Mutating a minibinder against a DUF4345 domain-containing protein

The target was a DUF4345 domain-containing protein from leotiomyceta.

Target sequence: MSEYGSSQFLSRGLKIFAIFSMFTGTVDLITGHKLVIPESERALLPTPTLAFVDNQLRFLGAIWSGYGMILWWASNNLQARKVPLSLLGTAMVIAGIGRLTSGLTLGWTPSWLKIATAAELIVPPLIYLFGF

Starting binder, 85 residues: SDEEEMQAAAEPIASAIADIFKEIAPGDRHKGLIPFPDGFLGMRRERLEEAQEALAEEPSEDYEEMERLAKLKIAILEKLKAKLQ

This is the structural model for those sequences.
């Protein structure tokens, strides 16, 4: 195992997250509600509600995949692509505000939603402060 | 001294960030966040070396500010790391 120079810490972290974004976005696009909502819970939902959720998940998956593609591109040259990266970070903070609103009004089930909210609100500012 | 002033400026910032980390990862879980300051420390130390190498070749107010900011950010990250251990 080699110790890589720490100058690539942020770029590698962002590339890993970009792959995660592209992969999970594509999964949502292809599968819709089927991996998110267990079969037992689907039976409890009216068909129009399930159709709405499915449609929105596929749309979100497509957008989330595109976010990952842009993030991958930006992570390959952080200095030249600082402005696109900052826009992606701003969008992530806005997403975190949306999750926070949902959690404060409807609760944090499953619990990973709270972790995602904290990460979306905190990580982009830290990258701005210490990544450049 | 300049070093003492820098350390005094870094302390409240590191403390504020550490408090946030301990709130979101209570108990001993915040120790799992140590890779964040470690990774950024490397990046800031390389930035400091860049500024110092440039200043060795010619005076520059821009590189002096770059050196000062890198030193401050390193101080913040080292204090943050210590507070998370």
């Amino acid at each position: 195992m080699s110790e890589y120079g720490s100058s690539q810490f942020l770029s590698r972290g962002l590339k890993i997250f970009a792959i995660f974004s592209m992969f999970t976005g594509t999964v949502d696009l292809i599968t819709g509600h089927k991996l998110v909502i267990p079969e037992s819970e689907r039976a409890l939902l009216p068909t129009p509600t399930l159709a709405f959720v499915d449609n929105q998940l596929r749309f979100l998956g497509a957008i989330w995949s595109g976010y990952g593609m842009i993030l991958w591109w930006a992570s390959n040259n952080l200095q030249a692509r600082k402005v696109p990266l900052s826009l992606l970070g701003t969008a992530m903070v806005i997403a975190g505000i949306g999750r926070l609103t949902s959690g404060l009004t409807l609760g944090w089930t499953p619990s990973w939603l709270k972790i995602a909210t904290a990460a979306e609100l905190i990580v982009p500012p830290l990258i701005y402060l210490f990544g450049f | 001294s300049d070093e003492e002033e820098m350390q005094a400026a870094a302390e409240p910032i590191a403390s504020a960030i550490a408090d946030i980390f301990k709130e979101i990862a209570p108990g001993d879980r915040h120790k799992g966040l140590i890779p964040f300051p470690d990774g950024f420390l490397g990046m800031r130390r390389e930035r400091l070396e860049e500024a110092q190498e440039a200043l060795a070749e010619e005076p520059s107010e821009d590189y002096e500010e770059m050196e000062r900011l890198a030193k401050l950010k390193i101080a913040i990250l080292e204090k943050l790391k210590a507070k998370l251990q």

All structures and outcomes here came from computation, and no affinity was measured.

The first variant was L77F, in the binder's third helix, where leucine rested against target F130. It was predicted to weaken binding greatly. No reliable complex emerged, perhaps because the space beside F130 could not accommodate a rigid aromatic ring.

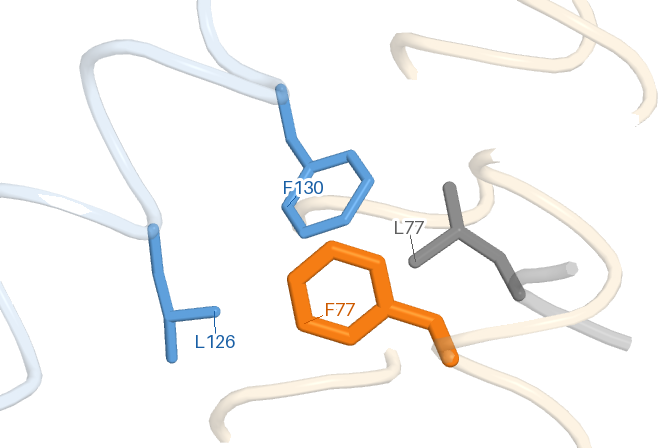
L77F near target L126 and F130, with the old side chain gray, the new one orange and target residues blue. Dashes in these pictures mark polar contacts in a single prediction; the text goes by what most predictions agree on, which may be fewer bonds.

F40L + I76W changed a second-helix phenylalanine touching target F9, L10, I127, F130 and G131, and a third-helix isoleucine touching F130. The predicted interaction lost much of its strength against the parent sequence, still the starting binder. Its placement became uncertain. Leucine may have underfilled a broad hydrophobic site, or tryptophan may have crowded F130.

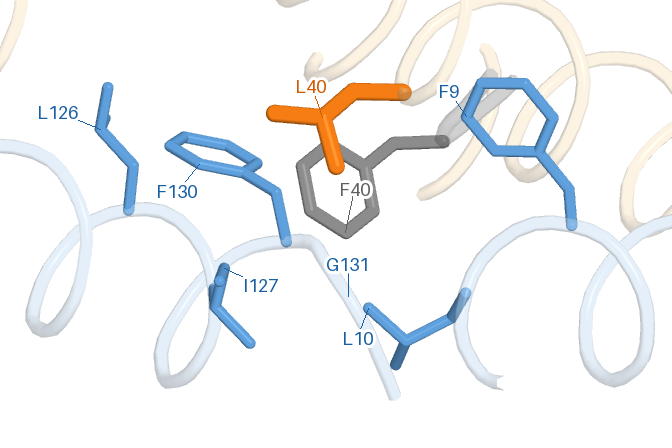
F40L among target F9, L10, I127, F130 and G131.

E46L + L77F paired the ring at 77 with replacement of a second-helix glutamate that lay against target S6 and S7 and hydrogen-bonded to the S7 backbone. Binding was expected to be far weaker than the parent's. No dependable binding mode appeared. Leucine cannot make that side-chain hydrogen bond, but L77F alone could have explained the drop.

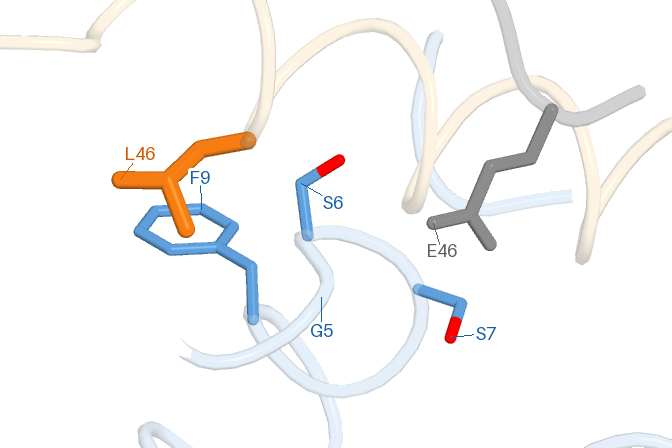
E46L near target S6 and S7, with the variant overlaid on the parent's pose.

I24N put a polar amide in the first helix, where isoleucine contacted target A118 and I122. The modelled binder ended up binding about as well as before, and the parent was retained. Asparagine only grazed those residues, suggesting that this contact contributed little at that stage.

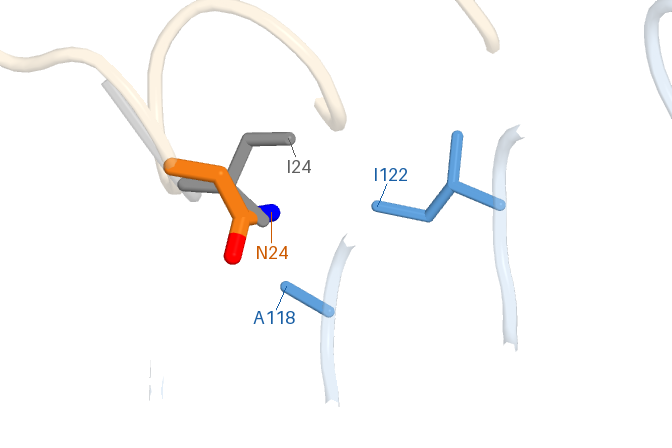
I24N beside target A118 and I122.

P37V + R44Q altered the second helix. P37 had no lasting target contact, while R44 leaned on target F132 and hydrogen-bonded to the backbone of F130 and F132. The predicted complex was tighter, and this variant became the parent sequence.

V37 stayed off the target, and Q44 kept the bond to F130. Binder F36 gained contact with target F9, while binder F40 lost L10. Removing proline may have steadied the helix, or glutamine may have fitted better, but the mutations were not tested separately.

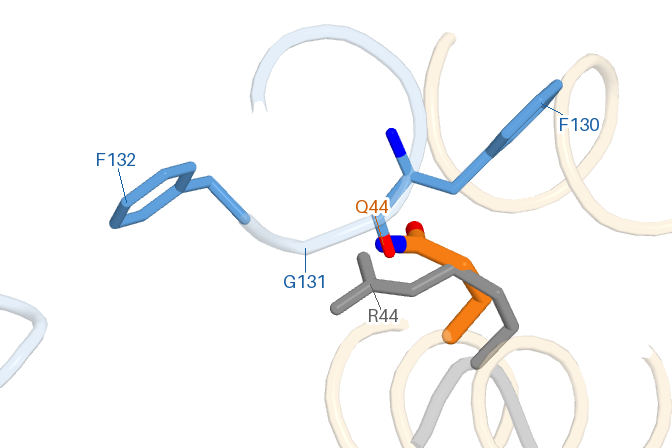
R44Q beside target F130, G131 and F132.

F21M replaced a first-helix ring that sat against target L126. In silico, affinity was essentially unaltered, so the mutation was not kept. Methionine reached both I122 and L126, and binder I24 gained target A118 and L121. Possibly offsetting this, binder F36 lost target F9, binder K73 lost its hydrogen bond to the target L129 backbone, and binder R29 came near the like-charged target K114.

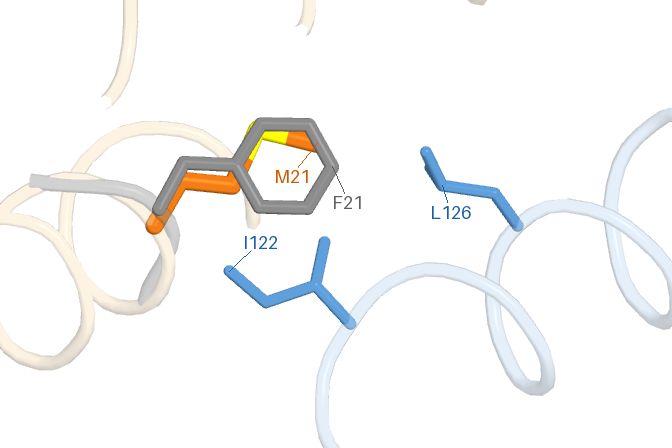
F21M near target I122 and L126, with the old binder overlaid on the new pose.

F40T + R47V changed two second-helix residues: F40, which touched target F9, I127, F130 and G131, and R47, which touched F132. The pair sharply weakened predicted binding. The binder could not be placed reliably. Both new side chains were short and beta-branched, so they probably covered less of the target and suited the helix less well.

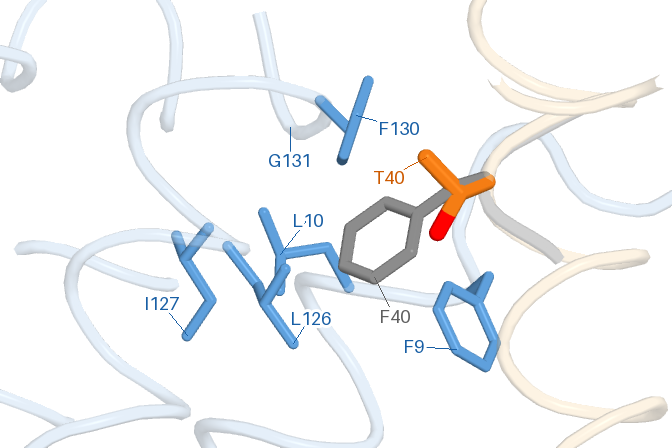
F40T near target F9, I127, F130 and G131, with the variant overlaid on the parent's pose.

L72F enlarged a third-helix residue with no persistent target contact. The computed interaction kept roughly the parent's strength, and the parent stayed. Phenylalanine did not engage the target either, which likely explained the indifference.

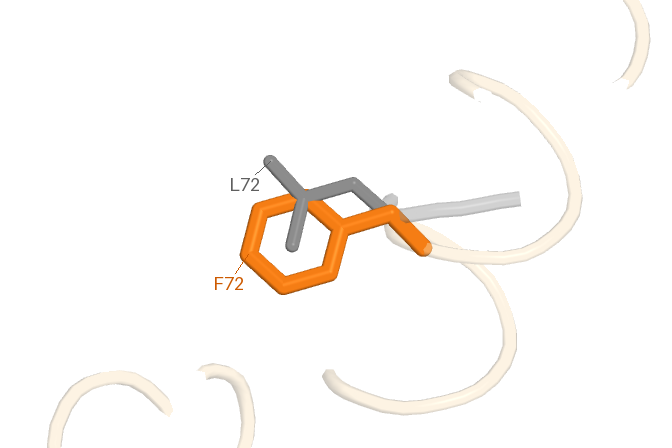
L72F, with no target residue close enough to draw.

I17L + G39E changed a first-helix contact with target F130 and a second-helix glycine that brushed target M1, S6 and F9. Binding was expected to be weaker than the parent's. L17 still met F130 and E39 lay against F9, but binder F40 lost F9 and binder E46 lost its packing against target S7. The added glutamate may have displaced its neighbours, though I17L could have contributed.

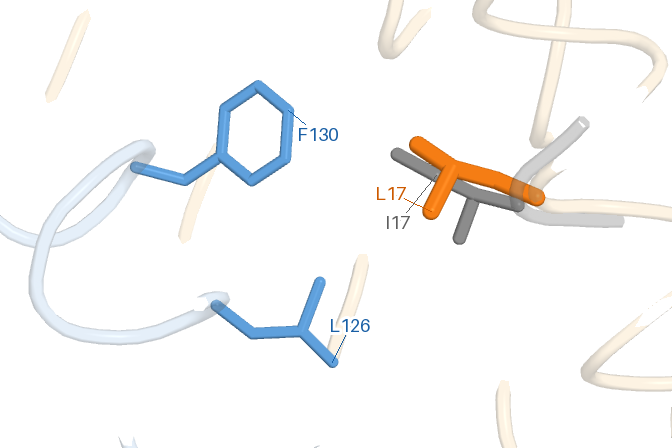
I17L near target L126 and F130.

F21M + R29L revisited the ring against target L126 and replaced a second-helix arginine that had no stable target contact. The modelled binder ended up binding better, and this became the parent sequence.

M21 contacted I122 and L126, and L29 skimmed target I115 and A118. Binder I24 gained A118 and L121, and binder L33 gained I122, while the F36 and K73 contacts lost with F21M alone were lost again. Since F21M alone was neutral, R29L appeared to make the difference, plausibly by removing repulsion from target K114 and offering a nonpolar side chain to a nonpolar surface.

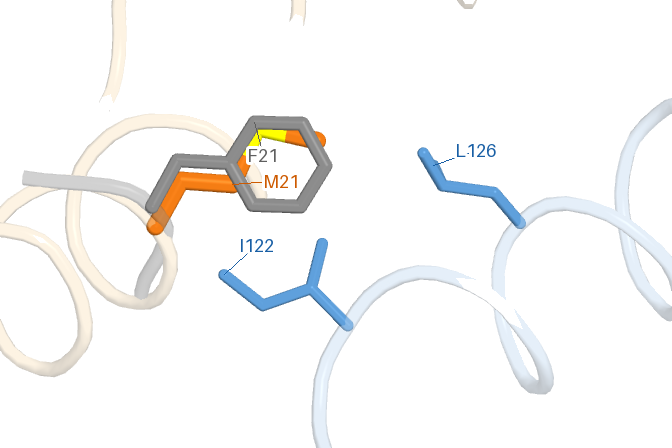
F21M beside target I122 and L126, with the old binder overlaid on the new pose.

A25S + L77F changed a binder loop alanine in light contact with target A118 and I122, along with the leucine against F130. The predicted complex was far looser than with the parent. No trustworthy arrangement was found, and the presence of L77F obscured any effect of the serine.

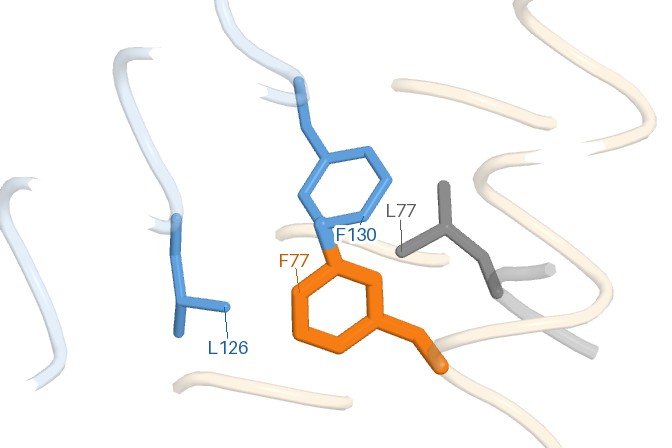
L77F near target L126 and F130, in the variant also carrying A25S.

L77F was then tried alone on the current parent, where L77 still met target F130. In silico, it lowered affinity steeply. The binder again had no well-defined placement, so the mutations accepted elsewhere had apparently made no room for this ring.

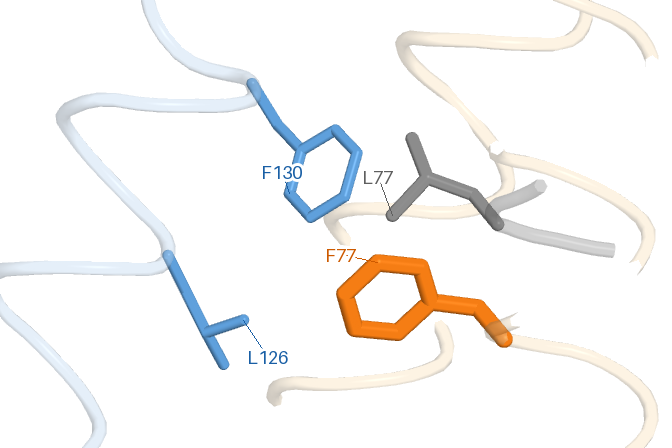
L77F alone, beside target L126 and F130.

L33F enlarged a second-helix leucine that touched target I122. It strengthened predicted binding and was carried into the parent sequence. The ring spread across target A118, A119, I122 and V123, although binder M21 lost L126. The small alanines probably left a shallow hydrophobic surface that phenylalanine covered better than leucine.

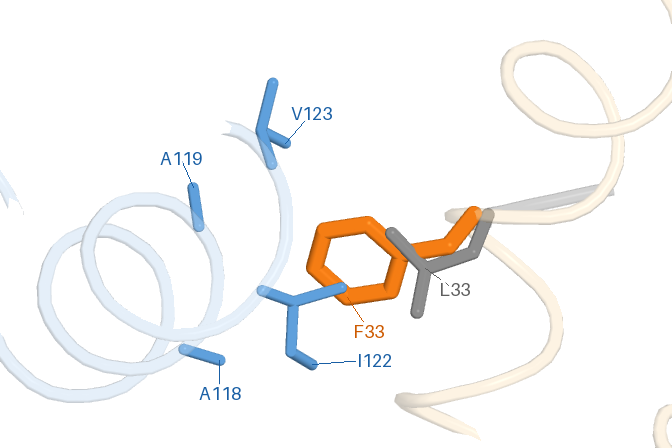
L33F against target A118, A119, I122 and V123.

M21A + L29D replaced the methionine against target I122 and the leucine skimming I115 and A118. The computed interaction lost strength against the parent. A21 scarcely reached I122, and D29 made no sustained contact, despite having the opposite charge to target K114. Either mutation may have cost useful nonpolar coverage.

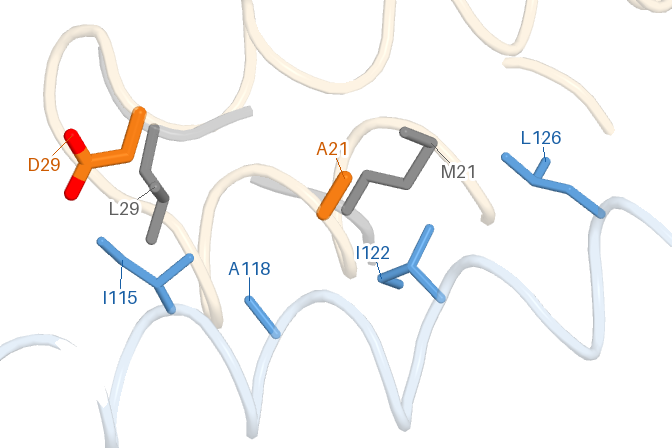
M21A + L29D near target I115, A118, I122 and L126.

I24V + Q44Y shortened the isoleucine against target A118, L121 and I122 and replaced the glutamine then bonded to the backbone of F130 and F132. Binding was expected to be much weaker than the parent's. The prediction gave no convincing complex. Tyrosine may have been too bulky to preserve those bonds, though valine's share was unknown.

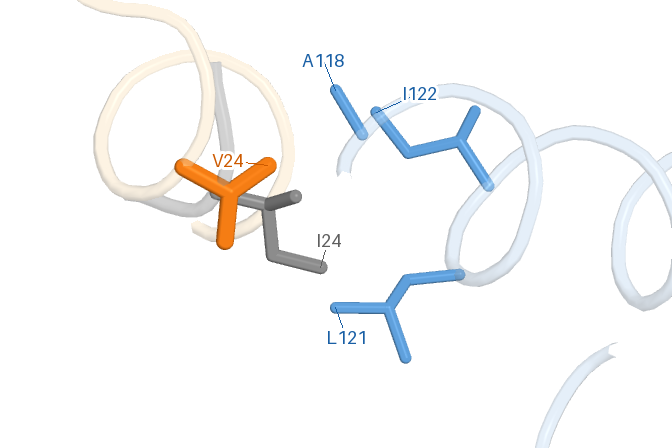
I24V near target A118, L121 and I122, with the variant overlaid on the parent's pose.

I24L + L77V reshaped that same isoleucine and shortened the leucine against target F130. The modelled binder ended up binding far worse. L24 kept L121 and I122 but not A118, V77 still touched F130, and binder E46 lost its packing against target S7. These modest changes did not explain so large a drop, although position 77 may have needed leucine's particular shape.

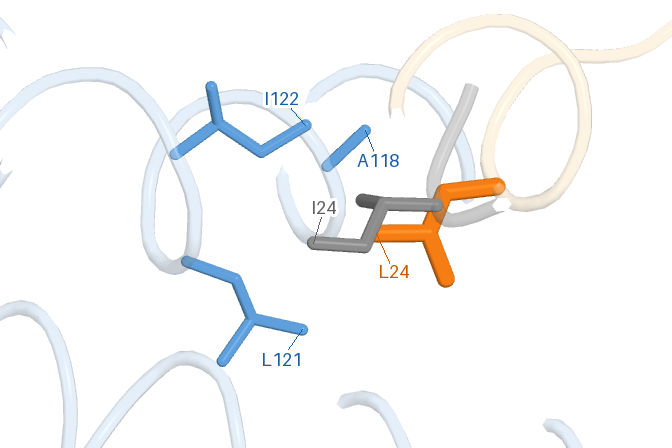
I24L beside target A118, L121 and I122.

F36A + Q44K removed a second-helix ring touching target V123 and replaced the glutamine bonded to the F130 and F132 backbone. The predicted complex was much looser than with the parent. A36 only brushed target F9, and K44 bonded to F132 alone. Binder M21 regained L126, but binder F33 lost A118, A119 and V123. F36 may have been supporting F33, though the lysine's effect was not isolated.

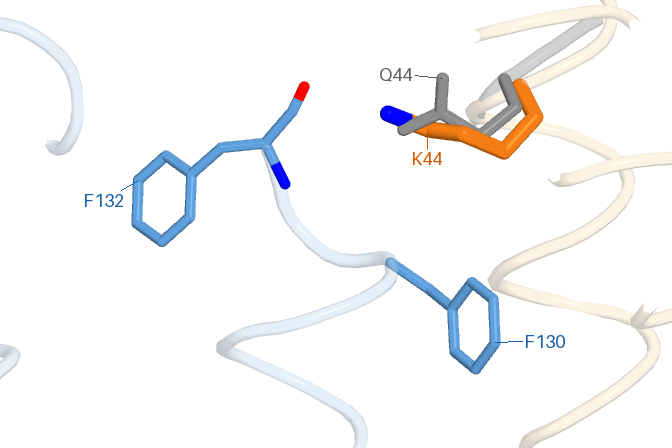
Q44K beside target F130 and F132.

The best design overall carried F21M + R29L + L33F + P37V + R44Q. It had a confidently modelled interface and was predicted to bind far better than the starting binder.

Final sequence: SDEEEMQAAAEPIASAIADIMKEIAPGDLHKGFIPFVDGFLGMQRERLEEAQEALAEEPSEDYEEMERLAKLKIAILEKLKAKLQ

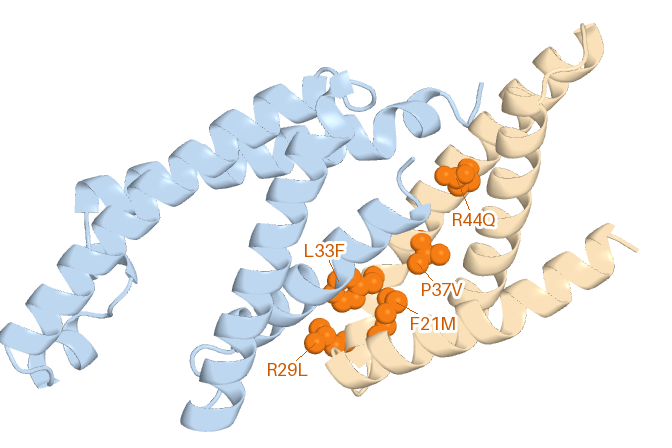
The final complex, with the target pale blue, the binder pale orange and the mutated side chains as orange spheres.

The predictions favored broad hydrophobic coverage of the target's C-terminal helix. Binder F33 supplied an aromatic ring over target A118, A119, I122 and V123, flanked by nonpolar M21, I24 and F36, with leucine preferred to arginine at 29. Binder F40 bridged target F9 and the stretch around I127 and F130, while M43 covered F9, L10 and G131. Binder I17, K73, I76 and L77 surrounded target F130. Polar side chains suited the target's exposed backbone, with binder Q44 bonding to F130 and F132, R47 and K73 to F132, and E46 to S7.

The clearest thing to avoid was phenylalanine at binder position 77. The predictions also disfavored variants that shrank 21, 36, 40 or 77, added glutamate at 39 or aspartate at 29, or put tyrosine or lysine at 44, although each of those mutations came paired with another.